# Shaping a minibinder for a RimI-like acetylase

One isoleucine, lying on a strand of the target, met four different side chains of our starting binder. That target was a ribosomal protein S18 acetylase RimI-like enzyme from Bacillales, possibly a single domain of it, and the binder was a 71-residue miniprotein. Every structure and binding change here came from a model's predictions, with nothing measured.

The target sequence: MIQKIEILSDQWAKRVLDLQLLSYTIEAKLIGFDEIPPLKDTIQTIQQSGETFYSYFVNDMLVGGISYERENQTLHICRMFVHPDYFRRGIASLLINFVSDLEDDAVERTVTTATKNTPAIHLYKRHSFKEIKEIEVAKGVYITKLMKQHLLREGKQNGDSKAK

The starting binder: MFEKIFAVIRKLRHNPFFLRLFLRSFRDMRAELKAQGVSPAERERRLARFVEQMRRNLQEVHDLGMDRKPF

In silico complex, binder last:
């Protein structure tokens, strides 16, 4: 079950933060770099982020989340986190698809992640994102920008018109 | 070199993550070069080259919007 999170609620922000810290701790170990911004968040910084949060629930347990921001025709995926015991069950893909469908008039989709986060890069590539640029931001620490163009909402050029 | 470092710090003053990352990388590189016995003059040259490379990289990060949520 995917639901929008009332992120301005301290109780909900706390639940999101707890999962975010758990998930991103695994990412930090994977990439060999522990000073990533999601590990420095607080309830207040999440609430002040301006991001929209959706989460995946198993019964009443929050086990996955995605956040994004929308700027005109660009959808930027900001966070993606899944409870470690629920990895490899397609939860991240479900969250990406859900947000993509909700914001289907955004013609550009972007995300930035650690270059060494191979699972995340493979996930985004399975969703038709393409690597655009890789930049070293500290010695041996690289980030990769991925982008996807979404043409189905590009006016007359979209789709296959079966009626004609 | 000092002016180049200050320029990078000024550019990053509103981005605590990248500011901390830059300062840590500079400090660690300086300590490593000193521990390796690199002469003071050569340390200065290598650190200046590092500062300029990081300035260019962080400018590109900003230009590409990669600093908005980098992880």
């Amino acid at each position: 079950m995917i639901q929008k999170i009332e992120i301005l609620s301290d109780q909900w922000a706390k639940r999101v933060l707890d999962l975010q810290l758990l998930s991103y701790t695994i990412e930090a170990k994977l990439i060999g770099f522990d000073e990533i911004p999601p590990l420095k968040d607080t309830i207040q910084t999440i609430q002040q982020s301006g991001e929209t949060f959706y989460s995946y629930f198993v019964n009443d347990m929050l086990v996955g989340g995605i956040s994004y921001e929308r700027e005109n025709q660009t959808l930027h995926i900001c966070r993606m986190f899944v409870h470690p015991d629920y990895f490899r069950r397609g939860i991240a893909s479900l969250l990406i698809n859900f947000v993509s469908d909700l914001e289907d008039d955004a013609v550009e989709r972007t995300v930035t992640t650690a270059t060494k986060n191979t699972p995340a890069i493979h996930l985004y590539k399975r969703h038709s994102f393409k690597e655009i640029k890789e930049i070293e931001v500290a010695k041996g620490v690289y980030i990769t920008k991925l982008m996807k163009q979404h043409l189905l909402r590009e006016g007359k050029q979209n789709g296959d018109s079966k009626a004609k | 070199m000092f002016e180049k470092i200050f320029a990078v710090i000024r550019k990053l003053r509103h981005n605590p993550f990248f500011l901390r990352l830059f300062l840590r990388s500079f400090r660690d590189m300086r300590a490593e070069l000193k521990a390796q016995g690199v002469s003071p003059a050569e340390r200065e040259r290598r650190l200046a080259r590092f500062v300029e490379q990081m300035r260019r990289n962080l400018q590109e990060v900003h230009d590409l919007g990669m600093d908005r949520k980098p992880f």

Our isoleucine was Ile143. The binder's second helix lay against target Phe33, Ile36 and Val137, its third helix against Lys133 and Ile135, and its tail ran past Ile143 to end in Phe71. In each round, a script made substitutions in the best design so far, which we'll call the reference.

## Asn57→Leu/Glu60→Trp/Val61→Phe

Predicted binding after Asn57→Leu/Glu60→Trp/Val61→Phe was far worse than that of the reference. All three original residues had touched target Ile135, with Asn57 also hydrogen-bonding to the Glu136 backbone and Glu60 pairing with Lys133. Added bulk and lost polar partners were plausible causes, but the model could not place this variant reliably.

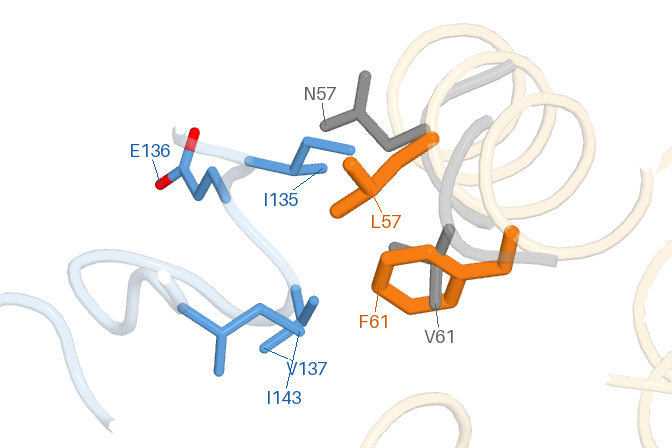
Asn57→Leu and Val61→Phe, overlaid on the earlier pose near target Ile135 and Ile143, with old side chains gray, new ones orange and target residues blue. Each close-up shows one of several predicted models, with close polar atoms joined by dashes; the description keeps to bonds found in a majority of the models.

## Lys69→Gln

Introducing Lys69→Gln left predicted affinity essentially unchanged. Glutamine kept the contact with target Cys78 but gave up the salt bridge to Glu51, and binder Phe71 lost its backbone hydrogen bond to target Tyr24. Both links looked dispensable, though new packing on target Phe33 and Pro37 may have compensated. The reference stayed.

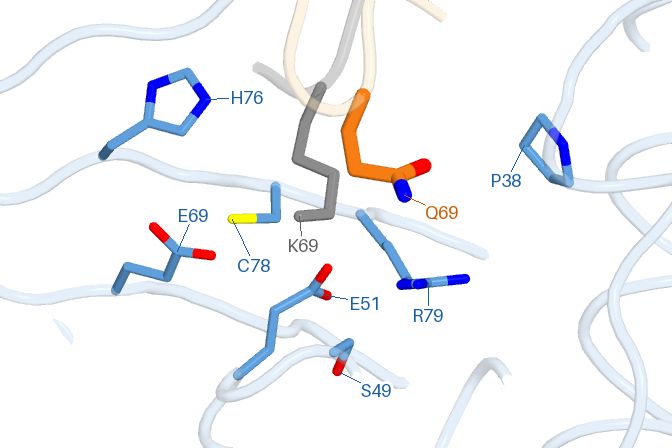
Lys69→Gln beside target Glu51 and Cys78.

## Arg20→Met

For Arg20→Met, the computed call was flat. The arginine, on the second helix, had only grazed target Glu35, and methionine rested against it. A greasy side chain presumably gained little from an acidic neighbor, and the substitution was not kept.

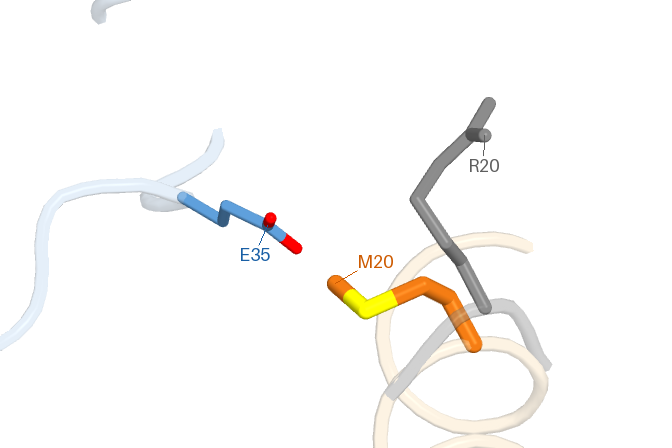
Arg20→Met next to target Glu35.

## Phe71→Ala

With Phe71→Ala, modelled binding was worse than the reference's. The ring had nestled among target Ile31, Ile36, Pro37, Pro38, Ala114 and Ile143, whereas alanine held no lasting contact. Binder Lys69 also let go of target Glu51 and Cys78, suggesting that the ring had anchored the end of the tail.

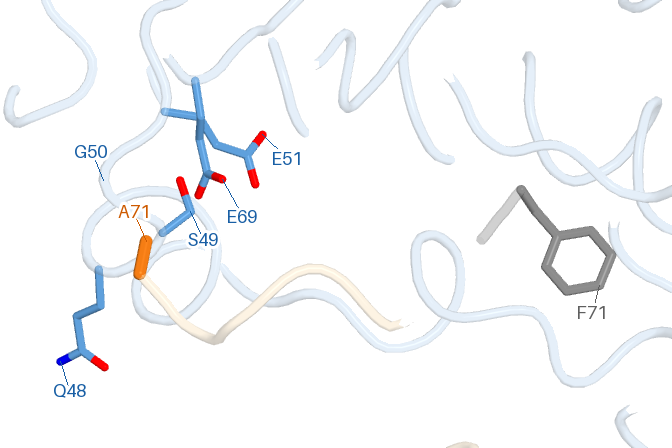
Phe71→Ala, with the old binder overlaid on the new pose and target Ser49, Glu51 and Glu69 drawn.

## Leu21→Gly/Glu60→Lys/Pro70→Ile

Introducing Leu21→Gly/Glu60→Lys/Pro70→Ile lowered predicted affinity. Glycine gave up most of leucine's packing on target Phe33, Val137 and Ala138. Lysine removed the salt bridge to target Lys133, while isoleucine kept Ile143 and added Thr112. The charge reversal was a reasonable suspect, but this round could not separate the three.

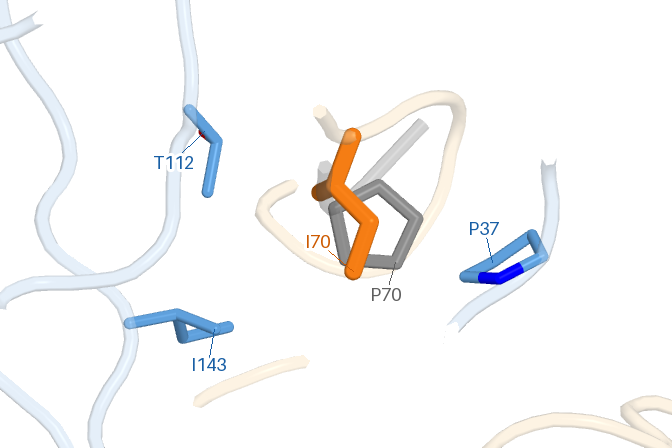
Pro70→Ile near target Thr112 and Ile143.

## Val61→Leu/Leu64→Thr/Phe71→Met

Val61→Leu/Leu64→Thr/Phe71→Met sent computed binding sharply down. Leu61 still packed on target Ile135 and Ile143. Thr64 kept the backbone hydrogen bond to target Lys145 but lost the packing on Lys133. Met71 only brushed the pocket, so a flexible chain may have been a poor stand-in for a flat ring.

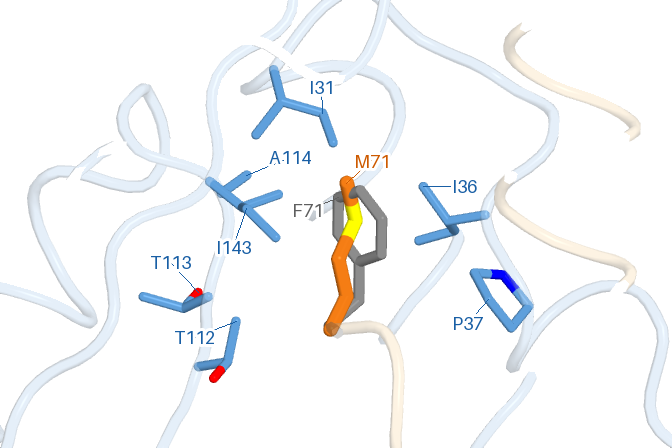
Phe71→Met among target Ile31, Ile36, Ala114 and Ile143.

## Arg24→Tyr/Val61→Ile/Phe71→Ser

Binding after Arg24→Tyr/Val61→Ile/Phe71→Ser was predicted to be far worse than the reference's. The new tyrosine could not replace arginine's salt bridge to target Glu35, while Ile61 preserved valine's contacts. Small, polar Ser71 merely skimmed target Pro37, and the vacated pocket probably contributed to the loss.

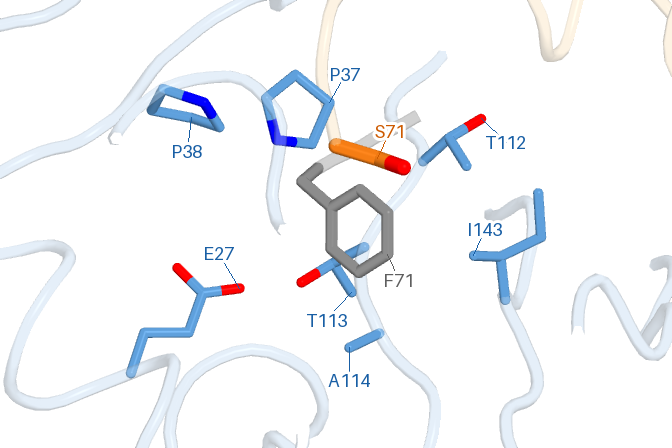
Phe71→Ser with target Pro37, Pro38, Ala114 and Ile143.

## Met66→Gly

Introducing Met66→Gly greatly reduced predicted affinity. This tail methionine had stretched across target Thr112, Ile135, Ile143, Thr144 and Lys145, and glycine held on to none of them. The loss likely reflected missing hydrophobic burial, perhaps compounded by a floppier tail.

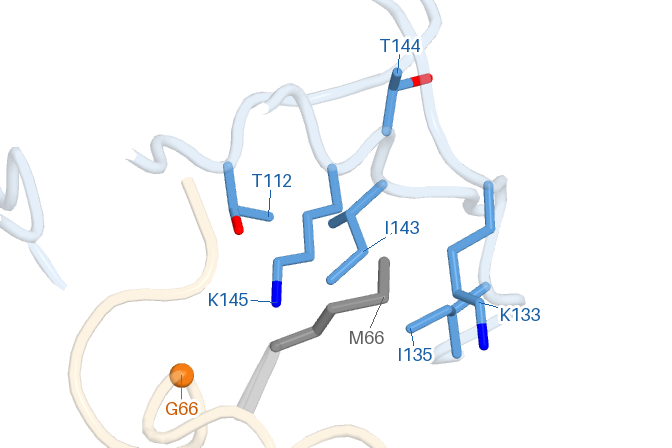
Met66→Gly over target Thr112, Ile135, Ile143 and Lys145.

## Met54→Leu/Glu60→Tyr/Phe71→Asn

The computed call for Met54→Leu/Glu60→Tyr/Phe71→Asn was steeply down. Met54 had been marginal, near target Glu136 and Val137. The other substitutions removed the charge facing target Lys133 and the pocket-filling ring. Either could have mattered, but no dependable pose emerged to show new contacts.

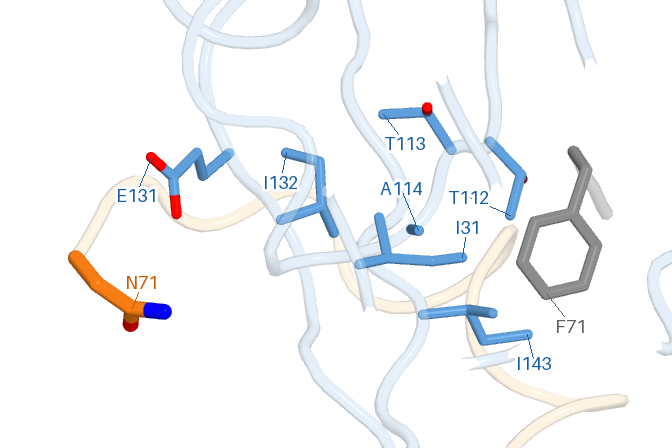
Phe71→Asn, overlaid on the earlier pose near target Ile31, Ala114 and Ile143.

## Phe18→Met/Arg20→Glu/Phe71→Tyr

After Phe18→Met/Arg20→Glu/Phe71→Tyr, predicted binding fell below the reference's. Met18 still packed on target Val137. Glu20 paired with target Lys40 but crowded the like-charged Glu35, which lost its bridge to binder Arg24. Tyr71 stayed in the pocket and made a backbone hydrogen bond to target Thr112, yet no longer packed on Pro37 or Pro38. Repulsion or the altered ring fit could have been responsible.

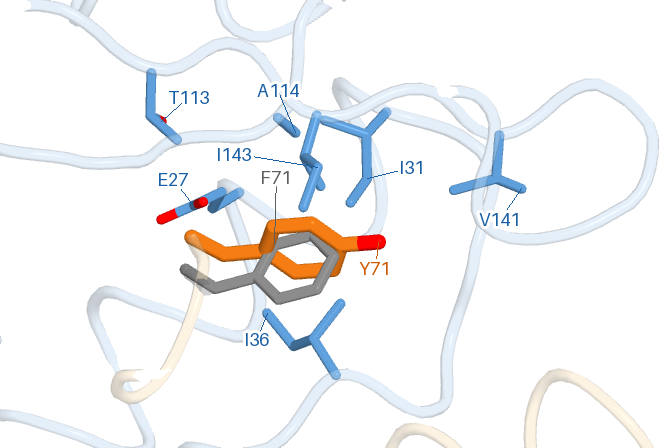
Phe71→Tyr among target Ile31, Ile36, Ala114 and Ile143.

## Met66→Leu

Introducing Met66→Leu cut predicted affinity severely. Leucine retained target Thr112, Ile143 and Lys145 but missed Ile135 and Thr144. Together with the glycine result, this suggested that being hydrophobic was not enough: the site seemed to need methionine's long, unbranched reach.

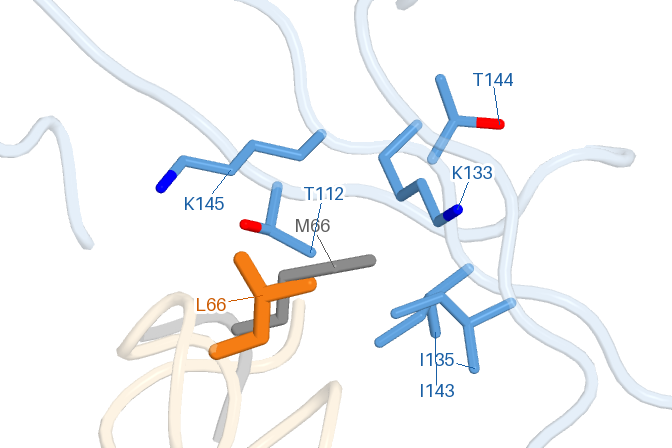
Met66→Leu near target Thr112, Ile135, Ile143 and Thr144.

## Asn57→Asp

For Asn57→Asp, modelled binding was down. On the third helix, asparagine had packed on target Ile135 and hydrogen-bonded to the Glu136 backbone, but aspartate scarcely reached either. The likely reason was that an amide can donate a hydrogen bond to a backbone carbonyl, while a carboxylate cannot.

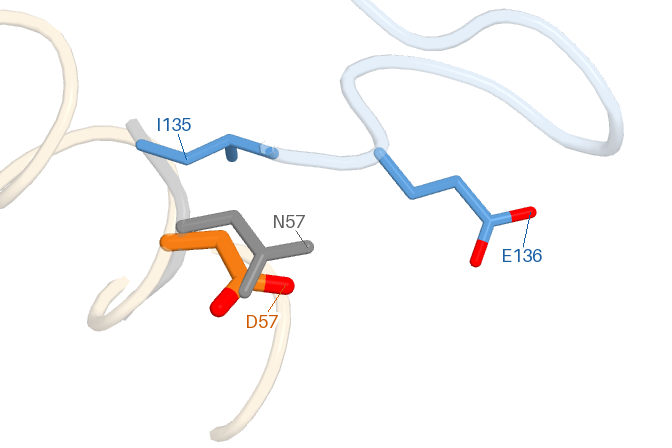
Asn57→Asp facing target Ile135 and Glu136.

## Ser25→Asp/Glu44→Arg/Lys69→Gln

Predicted binding after Ser25→Asp/Glu44→Arg/Lys69→Gln was better than that of the reference. Serine had only grazed target Ala138 and Lys139, whereas aspartate hydrogen-bonded to the Lys139 backbone. Position 44 made no stable contact before or after. Gln69 again kept target Cys78 without the salt bridge, and binder Phe71 added target Phe33 and Val141.

Since Lys69→Gln alone had been neutral, the new hydrogen bond was an appealing explanation, though it was never isolated. All three substitutions went forward as the new reference.

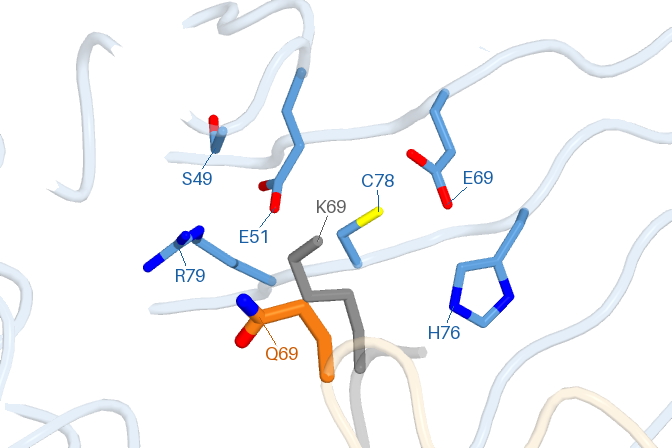
Lys69→Gln with target Glu51, His76 and Cys78.

## Leu64→Phe/Arg68→Phe/Phe71→Leu

Introducing Leu64→Phe/Arg68→Phe/Phe71→Leu caused a large drop in predicted affinity. The pose shifted, although Phe64 kept leucine's contacts. Phe68 lost arginine's salt bridges to target Glu69 and Glu71 and its backbone hydrogen bond to His76. Leu71 left the pocket contacts behind, just brushing target Met80 and Asn117. The tail seemed to have lost two holds at once.

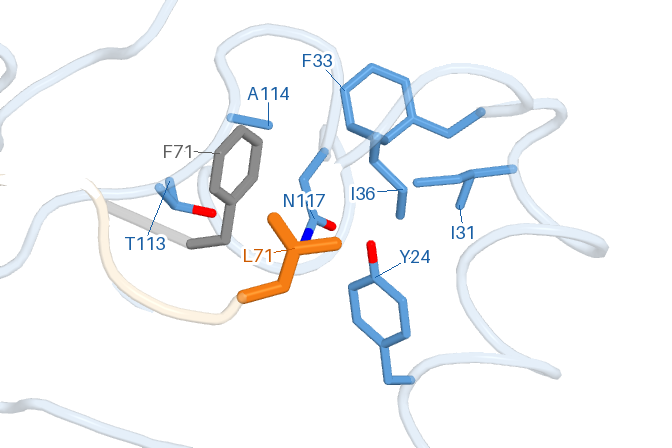
Phe71→Leu with target Ile31, Ile36, Ala114 and Asn117.

## Pro70→Ile

For Pro70→Ile, now on its own, the computed call was down. Isoleucine traded target Ile143 for Thr112, binder Phe71 lost target Phe33 and Val141, and binder Arg24 lost its bridge to target Glu35. Proline's rigid backbone may have helped aim the neighboring ring, which would also fit the earlier loss involving this substitution.

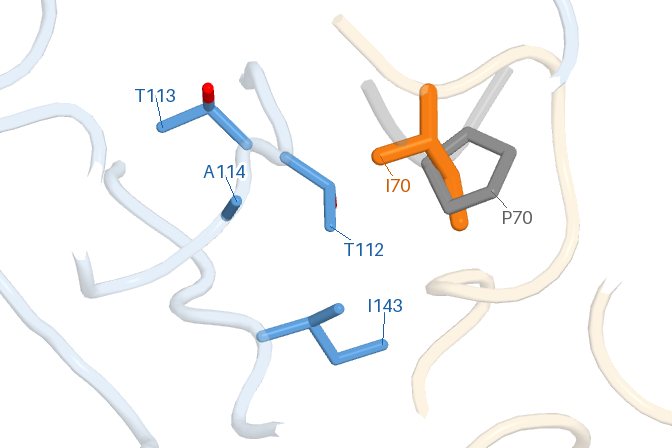
Pro70→Ile between target Thr112 and Ile143.

## Leu21→Ala

With Leu21→Ala, predicted binding was better than the reference's. Alanine only lightly touched target Phe33 and Ala138, where leucine had packed, so local contacts did not explain the gain. Elsewhere, binder Arg13 paired with target Glu69, binder His14 met target Pro37, and binder Phe17 gained target Ile36. Perhaps the smaller side chain let the helix settle differently. Glycine here had lost, but in the company of two other substitutions, and it supports helices less well. This variant became the reference.

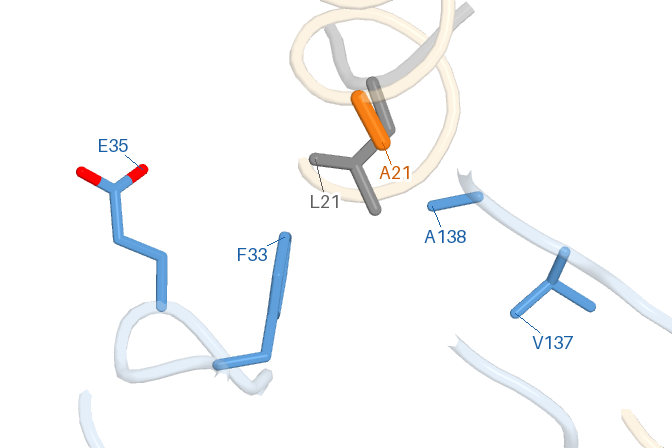
Leu21→Ala near target Phe33 and Ala138.

## The design with Leu21→Ala/Ser25→Asp/Glu44→Arg/Lys69→Gln

That reference was the best design overall, predicted to bind far better than the start, with a confidently modelled interface.

Its sequence: MFEKIFAVIRKLRHNPFFLRAFLRDFRDMRAELKAQGVSPAERRRRLARFVEQMRRNLQEVHDLGMDRQPF

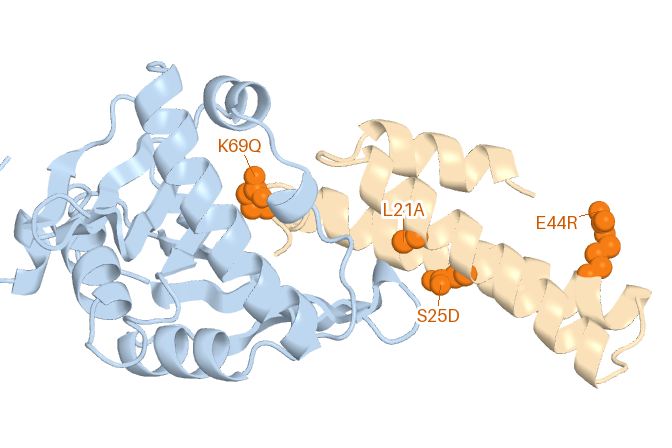
The whole final complex, with the target pale blue, the binder pale orange and side chains that differ from the start as orange spheres.

So what did this target want? The predictions favored two hydrophobic anchors in the binder's tail. One was unbranched Met66, spanning target Thr112, Ile135 and Ile143. The other was Phe71, in the pocket lined by target Ile31, Ile36, Pro37 and Ala114, with Pro70 just before it.

On the helices, they favored an amide at binder position 57 for the target's Glu136 backbone and a small alanine at 21. With less certainty, since these changed only in combinations, they favored Asp25 by target Lys139, Glu60 opposite target Lys133, and Arg68 against target Glu69 and Glu71. Binder positions 20 and 69 tolerated methionine and glutamine, respectively.

The changes to avoid, by these predictions, were shortening or branching residue 66, replacing Pro70 with isoleucine, putting an acid at 57, and probably loading the third helix with bulky side chains. Every variant that gave up Phe71 was also predicted to bind less well.